# A helical minibinder on a streptococcal peptidase

This site on a peptidase from Streptococcus posed a problem of mixed chemistry. Leucine and isoleucine side chains formed a nonpolar patch, bordered by aspartate, glutamate, lysine, serine and asparagine. Covering hydrocarbon is generally favorable, but taking water away from a charged or polar group costs energy unless a new partner replaces it. A binder had to accommodate both kinds of surface at once.

Target sequence: MLKYDKQIRLVIEKNIDLQYDINTIGVLDILTDYGIDSLKYISIIIALEDYFDIKIPDNYLDFSKSNTIQKLNLILEKLL

Starting minibinder, 80 residues: SYEEEIAEALGSIDKVIGALTELLGIAKEKGQEEAIEALKEAIAALKEAAEGIRDYTNDELAEIFDQALMVRNKAWRENQ

The predicted pose of the binder on its target:
């Protein structure tokens, strides 16, 4: 269903020190509930840009619009 | 860990400075004075954050990244 699910989880796991196993987070789960604050979210954005060699538009830097794995996947589907 | 988070933030700063520096060169070639000024300010803010990174809160770092990425995206769009 989600084209980039595995890659998104890999990037989060490699770049963010989470208390939780990334594979226990559902694609619709709100990432702030799992300890991803604004700085960690920015770090994920930068890491995704590096991993996929893209630039993510600044309107997606607002965490309220991109706060789940599903929404991150939708962004990547639009840009790739 | 705290030290891993610091190393990650420094790596992200370096990546964004690199992108801003490349765009600054292009802006100078094209005489884009407003972009030149904005890019220089963003690079300076990131360098200051890197030099004193332990003195910044995560919210302060996130704000600096937000501003730098917005400047990057604006300059990038102007040259597409």
């Amino acid at each position: 269903m989600l084209k980039y699910d595995k890659q998104i989880r890999l990037v989060i796991e490699k770049n963010i020190d989470l208390q939780y196993d990334i594979n226990t987070i559902g694609v619709l789960d709100i990432l702030t509930d799992y300890g991803i604050d604004s700085l960690k979210y920015i770090s994920i954005i930068i890491a995704l840009e590096d991993y996929f060699d893209i630039k993510i538009p600044d309107n997606y830097l607002d965490f309220s619009k991109s706060n789940t794995i599903q929404k991150l996947n939708l962004i990547l589907e639009k840009l790739l | 860990s705290y030290e891993e988070e610091i190393a990650e933030a420094l790596g992200s700063i370096d990546k964004v400075i690199g992108a801003l520096t490349e765009l600054l060169g292009i802006a100078k070639e094209k005489g884009q004075e407003e972009a030149i000024e904005a890019l220089k300010e963003a690079i300076a803010a990131l360098k200051e954050a890197a030099e004193g990174i332990r003195d910044y809160t995560n919210d302060e770092l996130a704000e600096i990244f937000d501003q730098a990425l917005m400047v990057r995206n604006k300059a990038w769009r102007e040259n597409q």

All structures and binding effects described here were computed, and only experiments could confirm them.

In the starting model, binder helices 1 and 3 faced the target. Helix 3 laid L61, F65 and L69 across the patch formed by target L39, I42, I46 and L61, then continued toward the target loop running from K55 to D58. Helix 1 reached from target N15 and D17 to target I46 and D50. Each mutant was made from the working design, meaning the best sequence up to that point, and compared with it.

## Helix 3 against the target loop and nonpolar patch

The binder mutation N73R was predicted to destabilize the complex greatly. N73, on helix 3, had formed a hydrogen bond to the backbone of target I56, whereas the arginine mutant could not be placed reliably on the target. A backbone partner has little freedom to adjust, so the short amide probably met a distance requirement that the long, charged arginine could not.

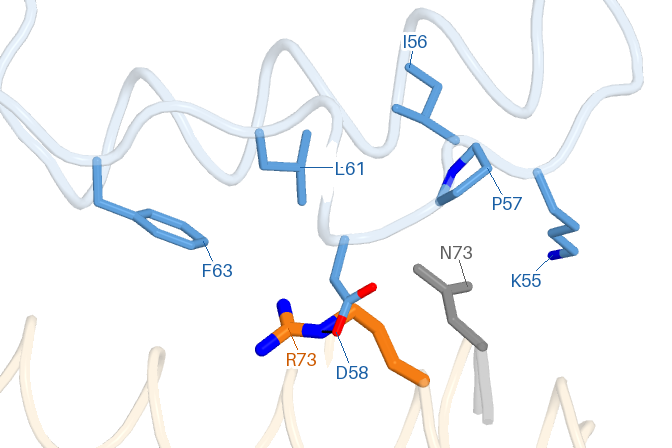
N73R, with the old side chain in gray, the new one in orange, and target K55, I56, P57, D58, L61 and F63 in blue. In every panel, a dashed line is a polar contact in that particular model; the discussion ignores those that don't recur across predictions.

The double mutant F65Y and M70L was expected to be a much weaker binder. On helix 3, F65 had rested on target L39, I42 and I46, and M70 had lain against target D58. The mutant had no dependable bound arrangement, and this comparison alone could not divide the loss between the two mutations.

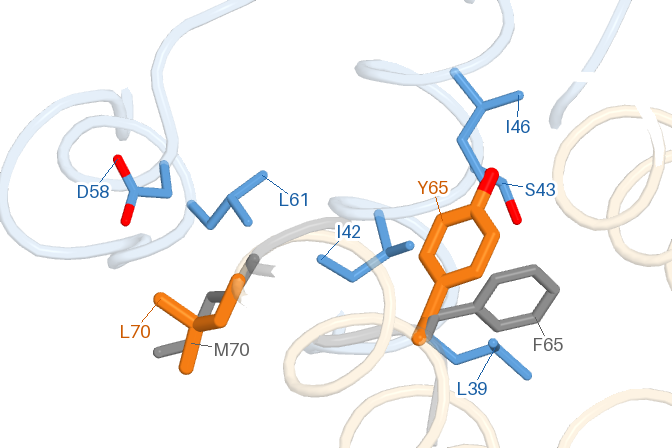
F65Y and M70L, overlaid on the earlier pose, with target L39, I42, S43, I46, D58 and L61.

F65Y alone was also predicted to destabilize the complex severely, so it was sufficient for a large loss without M70L. The binder's position again became uncertain. Tyrosine differs from phenylalanine only by a hydroxyl, and the side chains of target L39, I42 and I46 offered that group no hydrogen bond. Burial of an unpaired polar group, or simple crowding, was a likely cause.

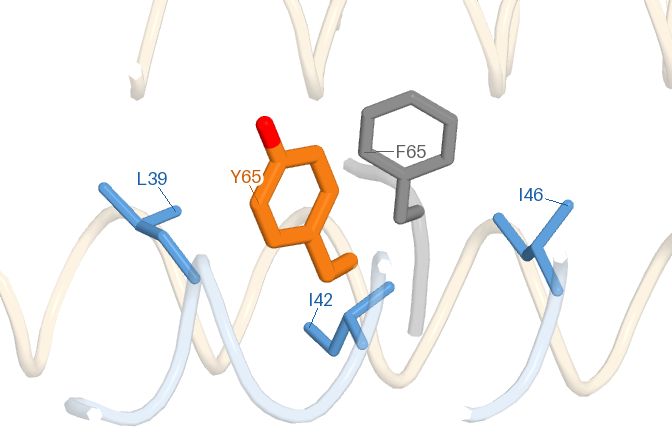
F65Y beside target L39, I42 and I46.

## The amino terminus and the flanks of the patch

With S1Y, the design was expected to be a far weaker binder. S1, in the loop preceding helix 1, had made a hydrogen bond through its backbone to target D17, and the mutant yielded no trustworthy pose. Tyrosine has the same backbone atoms, so that contact did not readily explain the loss.

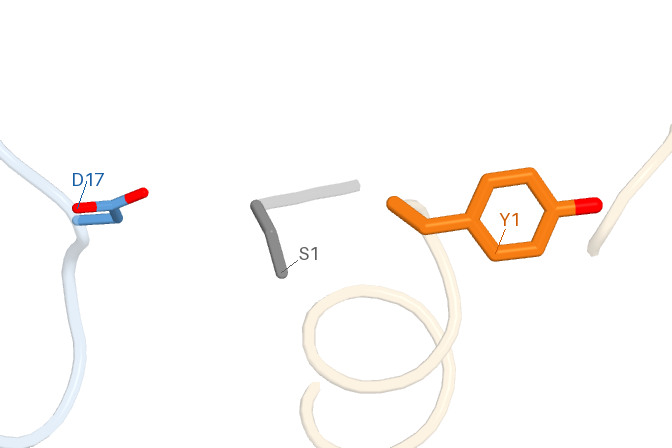
S1Y, overlaid on the earlier pose, near target D17.

Together, binder L61T and N73V were predicted to destabilize the complex strongly. Binder L61 had covered target L39, and N73 had bonded to the backbone of target I56. New contacts could not be assigned with confidence. Threonine offers less hydrocarbon than leucine, and a valine side chain cannot form hydrogen bonds, so either helix 3 mutation could have been responsible.

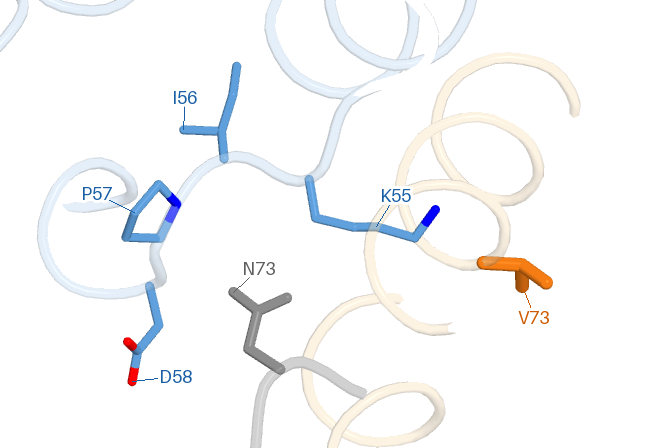
N73V, overlaid on the earlier pose, with target K55, I56, P57 and D58.

E4Y gave what was expected to be a much weaker binder. E4, on helix 1, had held its negative charge close to that of target D17, yet replacing it with tyrosine left the binder without a well-defined placement. Removing a repulsion was evidently not enough, and the ring may have been too bulky for this edge. The starting sequence remained the working design.

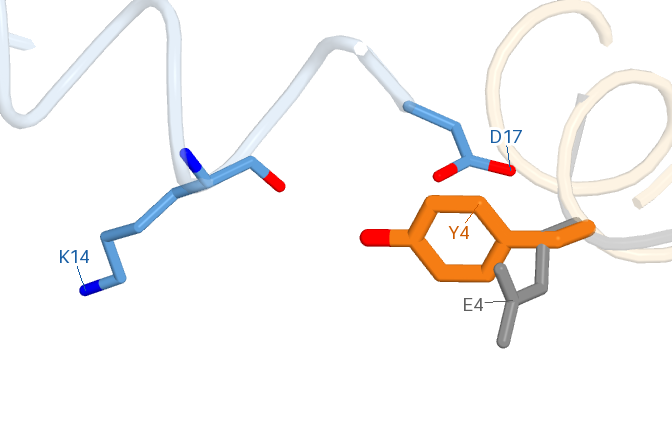
E4Y, overlaid on the earlier pose, with target K14 and D17.

E8T was predicted to stabilize the complex, and this mutant became the working design. On helix 1, E8 had leaned on target N15, while T8 only grazed target N15 and S43. Direct contacts therefore did not account for the gain. One possibility was that a short, neutral residue cost less to bring against an acidic target than a well-hydrated glutamate did.

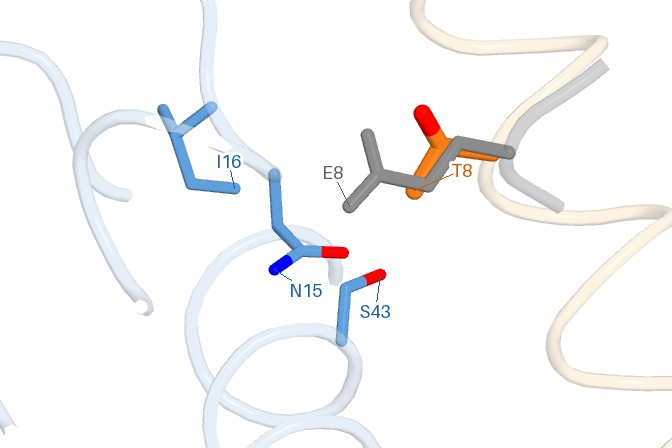
E8T with target N15, I16 and S43.

## The inward faces of helices 1 and 3

Binder L61Y was predicted to destabilize the complex by a wide margin and was not kept. The leucine on helix 3 had sat against target L39, and with tyrosine the model gave no reliable arrangement. Along with the earlier mutant containing L61T, this suggested a preference for a medium-sized aliphatic side chain, although only tyrosine was tested alone.

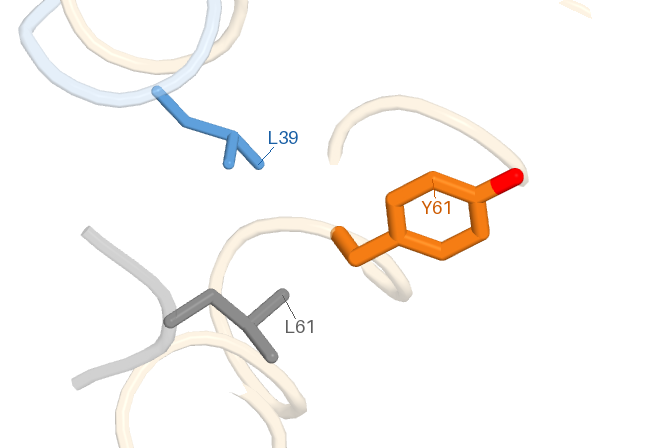
Binder L61Y, overlaid on the earlier pose, beside target L39.

The L69I mutant was expected to be a far weaker binder, so leucine stayed. L69, on helix 3, had contacted target L61, whereas I69 met target F63 with the binder in a different pose. The two side chains have the same composition, but isoleucine branches closer to the backbone. This position appeared to depend on shape as well as hydrophobicity.

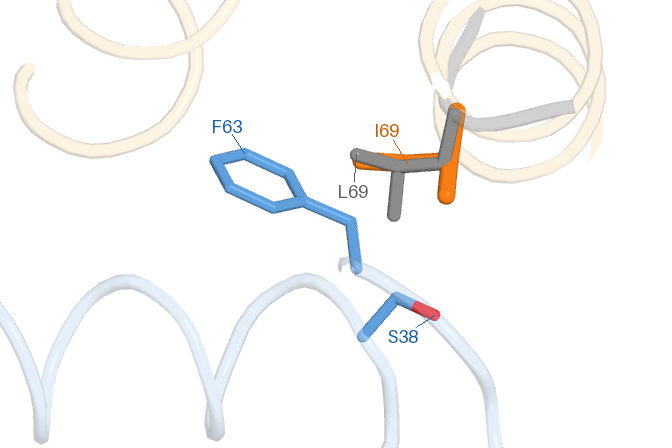
L69I, with the old binder overlaid on the new pose, near target S38 and F63.

The pair E4A and F65L was predicted to stabilize the complex greatly, and both mutations entered the working design. A4 lay against target D17 without the repulsion that glutamate had brought. On helix 3, L65 rested on target I42, where phenylalanine had spanned target L39, I42 and I46. Hydrogen bonds also appeared elsewhere, from binder T8 to the backbone of target N15, from binder S12 to target S43, and from binder D59 to target S38.

The smaller side chains may have let both helices settle so that existing polar groups reached partners. Neither mutation was tested alone, so the credit belonged to the pair.

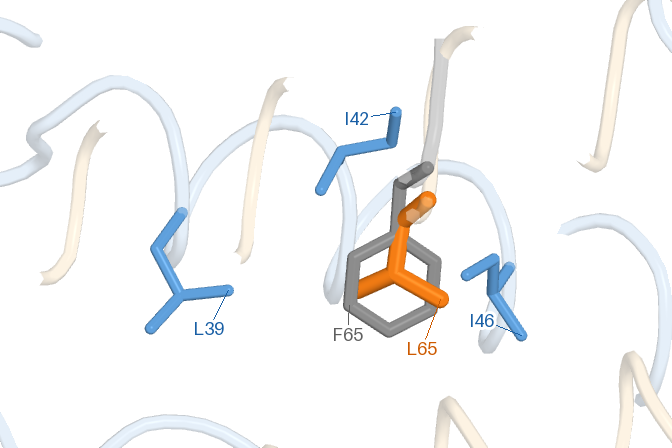
F65L with target L39, I42 and I46.

Combining A4Y with R72F was predicted to destabilize the complex, and neither was retained. Y4 only brushed target K14 and N15, in place of alanine's contact with target D17. On helix 3, R72 had formed a salt bridge with target E49 and lain along target K55, while F72 met target D58 and N59 in a shifted pose.

In that pose, binder S12 bonded to the backbone of target L39, and binder S12 and K15 reached target I42. However, binder S1 lost its hydrogen bond to target D17, and binder E5 lost its packing and salt bridge with target K40. Bulk at position 4, loss of charge at position 72, or both could have driven this exchange.

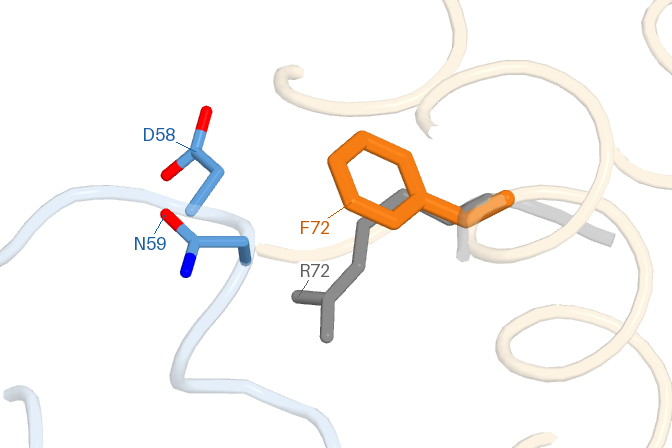
R72F, with the old binder overlaid on the new pose, near target D58 and N59.

The D66T mutant was expected to be a stronger binder and became the working design. D66, on helix 3, had pressed against target I42, placing a charged residue beside hydrocarbon. T66 contacted target L61 instead. Threonine is neutral and carries a methyl group, so it probably paid a smaller price for leaving water and better matched the nonpolar patch.

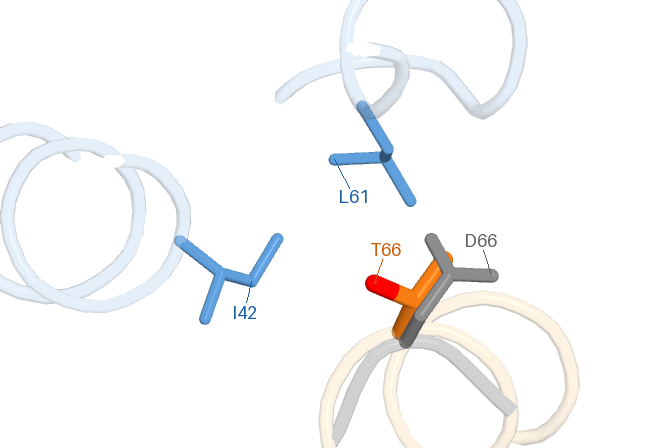
D66T with target I42 and L61.

## The polar rim and neighboring packing sites

E5D was predicted to leave the stability of the complex about the same, and glutamate was retained. On helix 1, E5 had both packed against target K40 and paired with its charge. The shorter D5 kept the salt bridge, gave up the packing and came near the like charge of target D17. The preserved ion pair may have mattered more than side chain length.

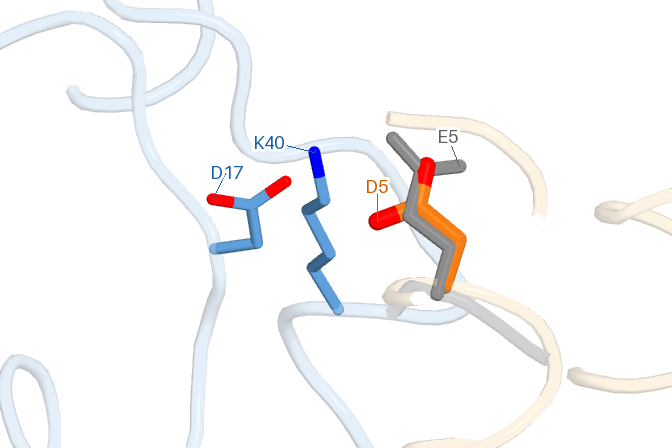
E5D with target D17 and K40.

With A62S and L65I, the design was expected to be neither a stronger nor a weaker binder, and the pair was set aside. S62, on helix 3, kept alanine's contacts with target S38 and L39 and added hydrogen bonds to the backbone and side chain of target S38. I65 rested on target I42 as leucine had. The new bonds may only have repaid those lost to water, though opposing effects of the two mutations could not be excluded.

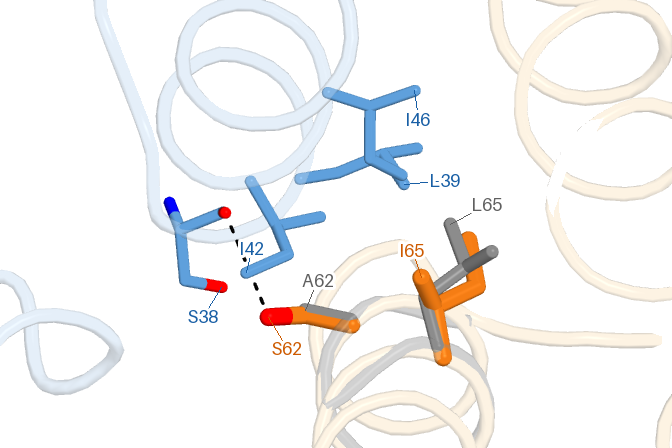
A62S and L65I with target S38, L39, I42 and I46.

N58K made no appreciable difference to predicted stability and was not carried forward. On helix 3, asparagine's hydrogen bond to target D37 became a lysine salt bridge, and contact with target L39 persisted. Binder E5 also came close to the like charge of target D37, which may have offset any benefit. Exposed salt bridges often add little in any case, because water screens them.

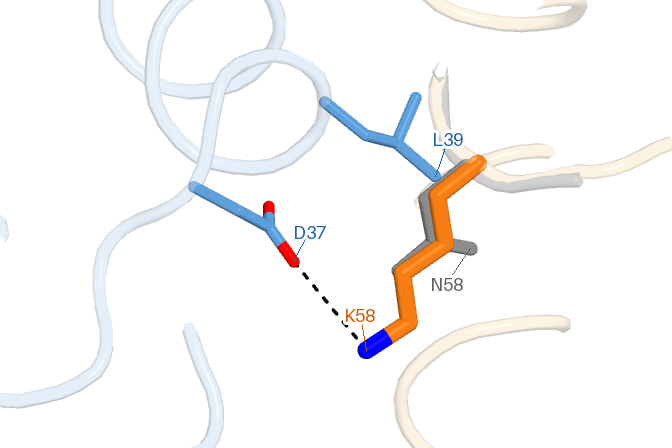
N58K with target D37 and L39.

The mutant carrying K15F and M70V was expected to bind about as well as the working design, which stayed unchanged. On helix 1, K15 had lain on target I46 and formed a salt bridge with target D50. F15 touched both residues without the ion pair, and V70 kept methionine's contact with target D58. Packing by the ring may have compensated for the lost charge.

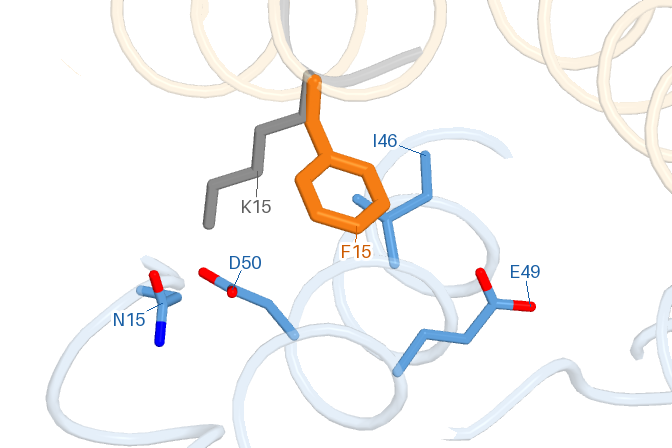
K15F with target N15, I46, E49 and D50.

A4I with T8V was predicted neither to stabilize nor to destabilize the complex noticeably, and the pair was not adopted. I4 still contacted target D17. V8 lacked threonine's hydrogen bond to the backbone of target N15 and only skimmed target N15 and S43, while binder E5 lost its packing against target K40. This suggested that the hydroxyl at position 8 was dispensable and that position 4 could accept an aliphatic group larger than alanine.

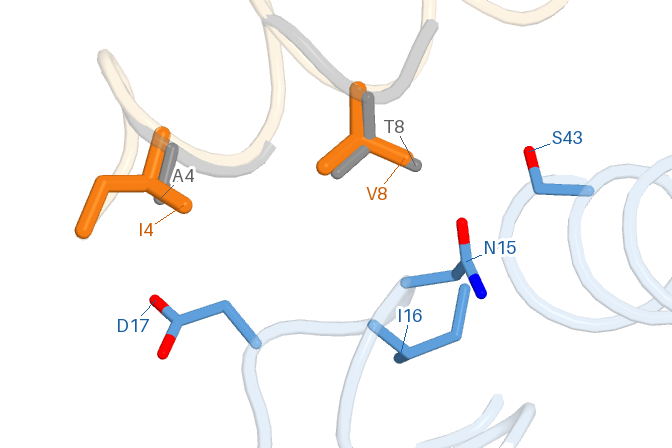
T8V and A4I with target N15, I16, D17 and S43.

D59H left the expected binding strength essentially unchanged, so aspartate stayed. D59, on helix 3, had formed a hydrogen bond to target S38, with which histidine made only glancing contact. That bond probably contributed little on balance, perhaps because water could replace it.

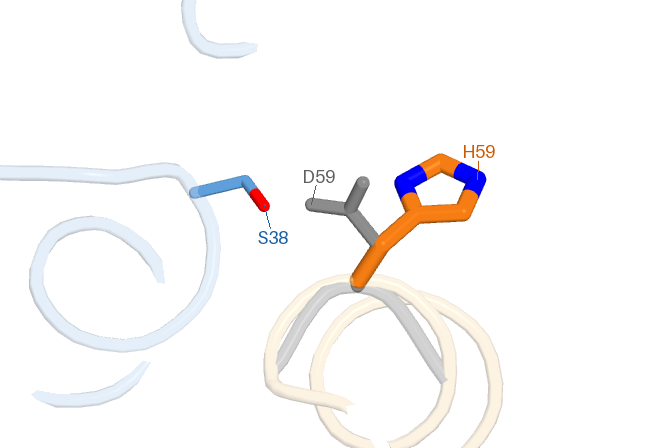
D59H beside target S38.

## The interface as a whole

The best design overall carried E4A, E8T, F65L and D66T. It was expected to be a much stronger binder than the starting sequence, and its interface was modelled with confidence.

Final sequence: SYEAEIATALGSIDKVIGALTELLGIAKEKGQEEAIEALKEAIAALKEAAEGIRDYTNDELAEILTQALMVRNKAWRENQ

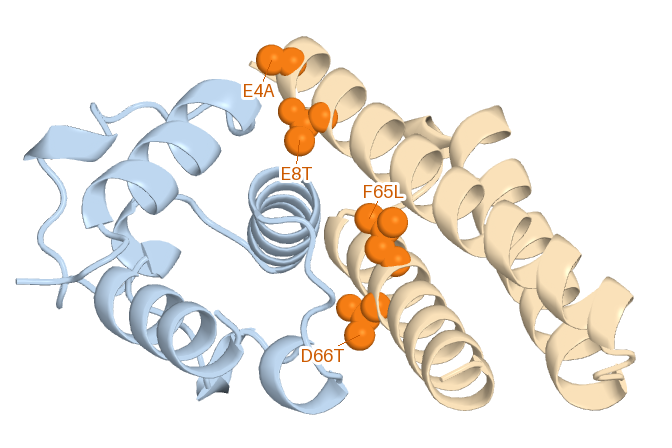
The whole final complex, with the target in pale blue, the binder in pale orange, and side chains that differ from the start as orange spheres.

The predictions favored an aliphatic center on helix 3, with binder L61 on target L39, binder L65 on target I42, and binder L69 on target I42, I46 and L61. Position 65 accepted isoleucine within a double mutant, whereas position 69 strongly preferred leucine. Beside them, neutral threonine suited position 66 better than aspartate. On helix 1, the favored designs had alanine or isoleucine at position 4 and a compact, uncharged residue at position 8.

Around this center, the predictions favored keeping binder N73, which in the final model bonded to target D58 as well as the backbone of target I56. They also favored serine over tyrosine at position 1 and, less certainly, keeping binder R72 opposite target E49. Binder positions 5, 15, 58, 59, 62 and 70 each tolerated a substitution, and added polar contacts at the rim brought no clear gain. The changes to avoid were tyrosine at binder positions 1, 4, 61 or 65, isoleucine at 69, arginine at 73, and a return to acidic side chains at 8, 66 and probably 4.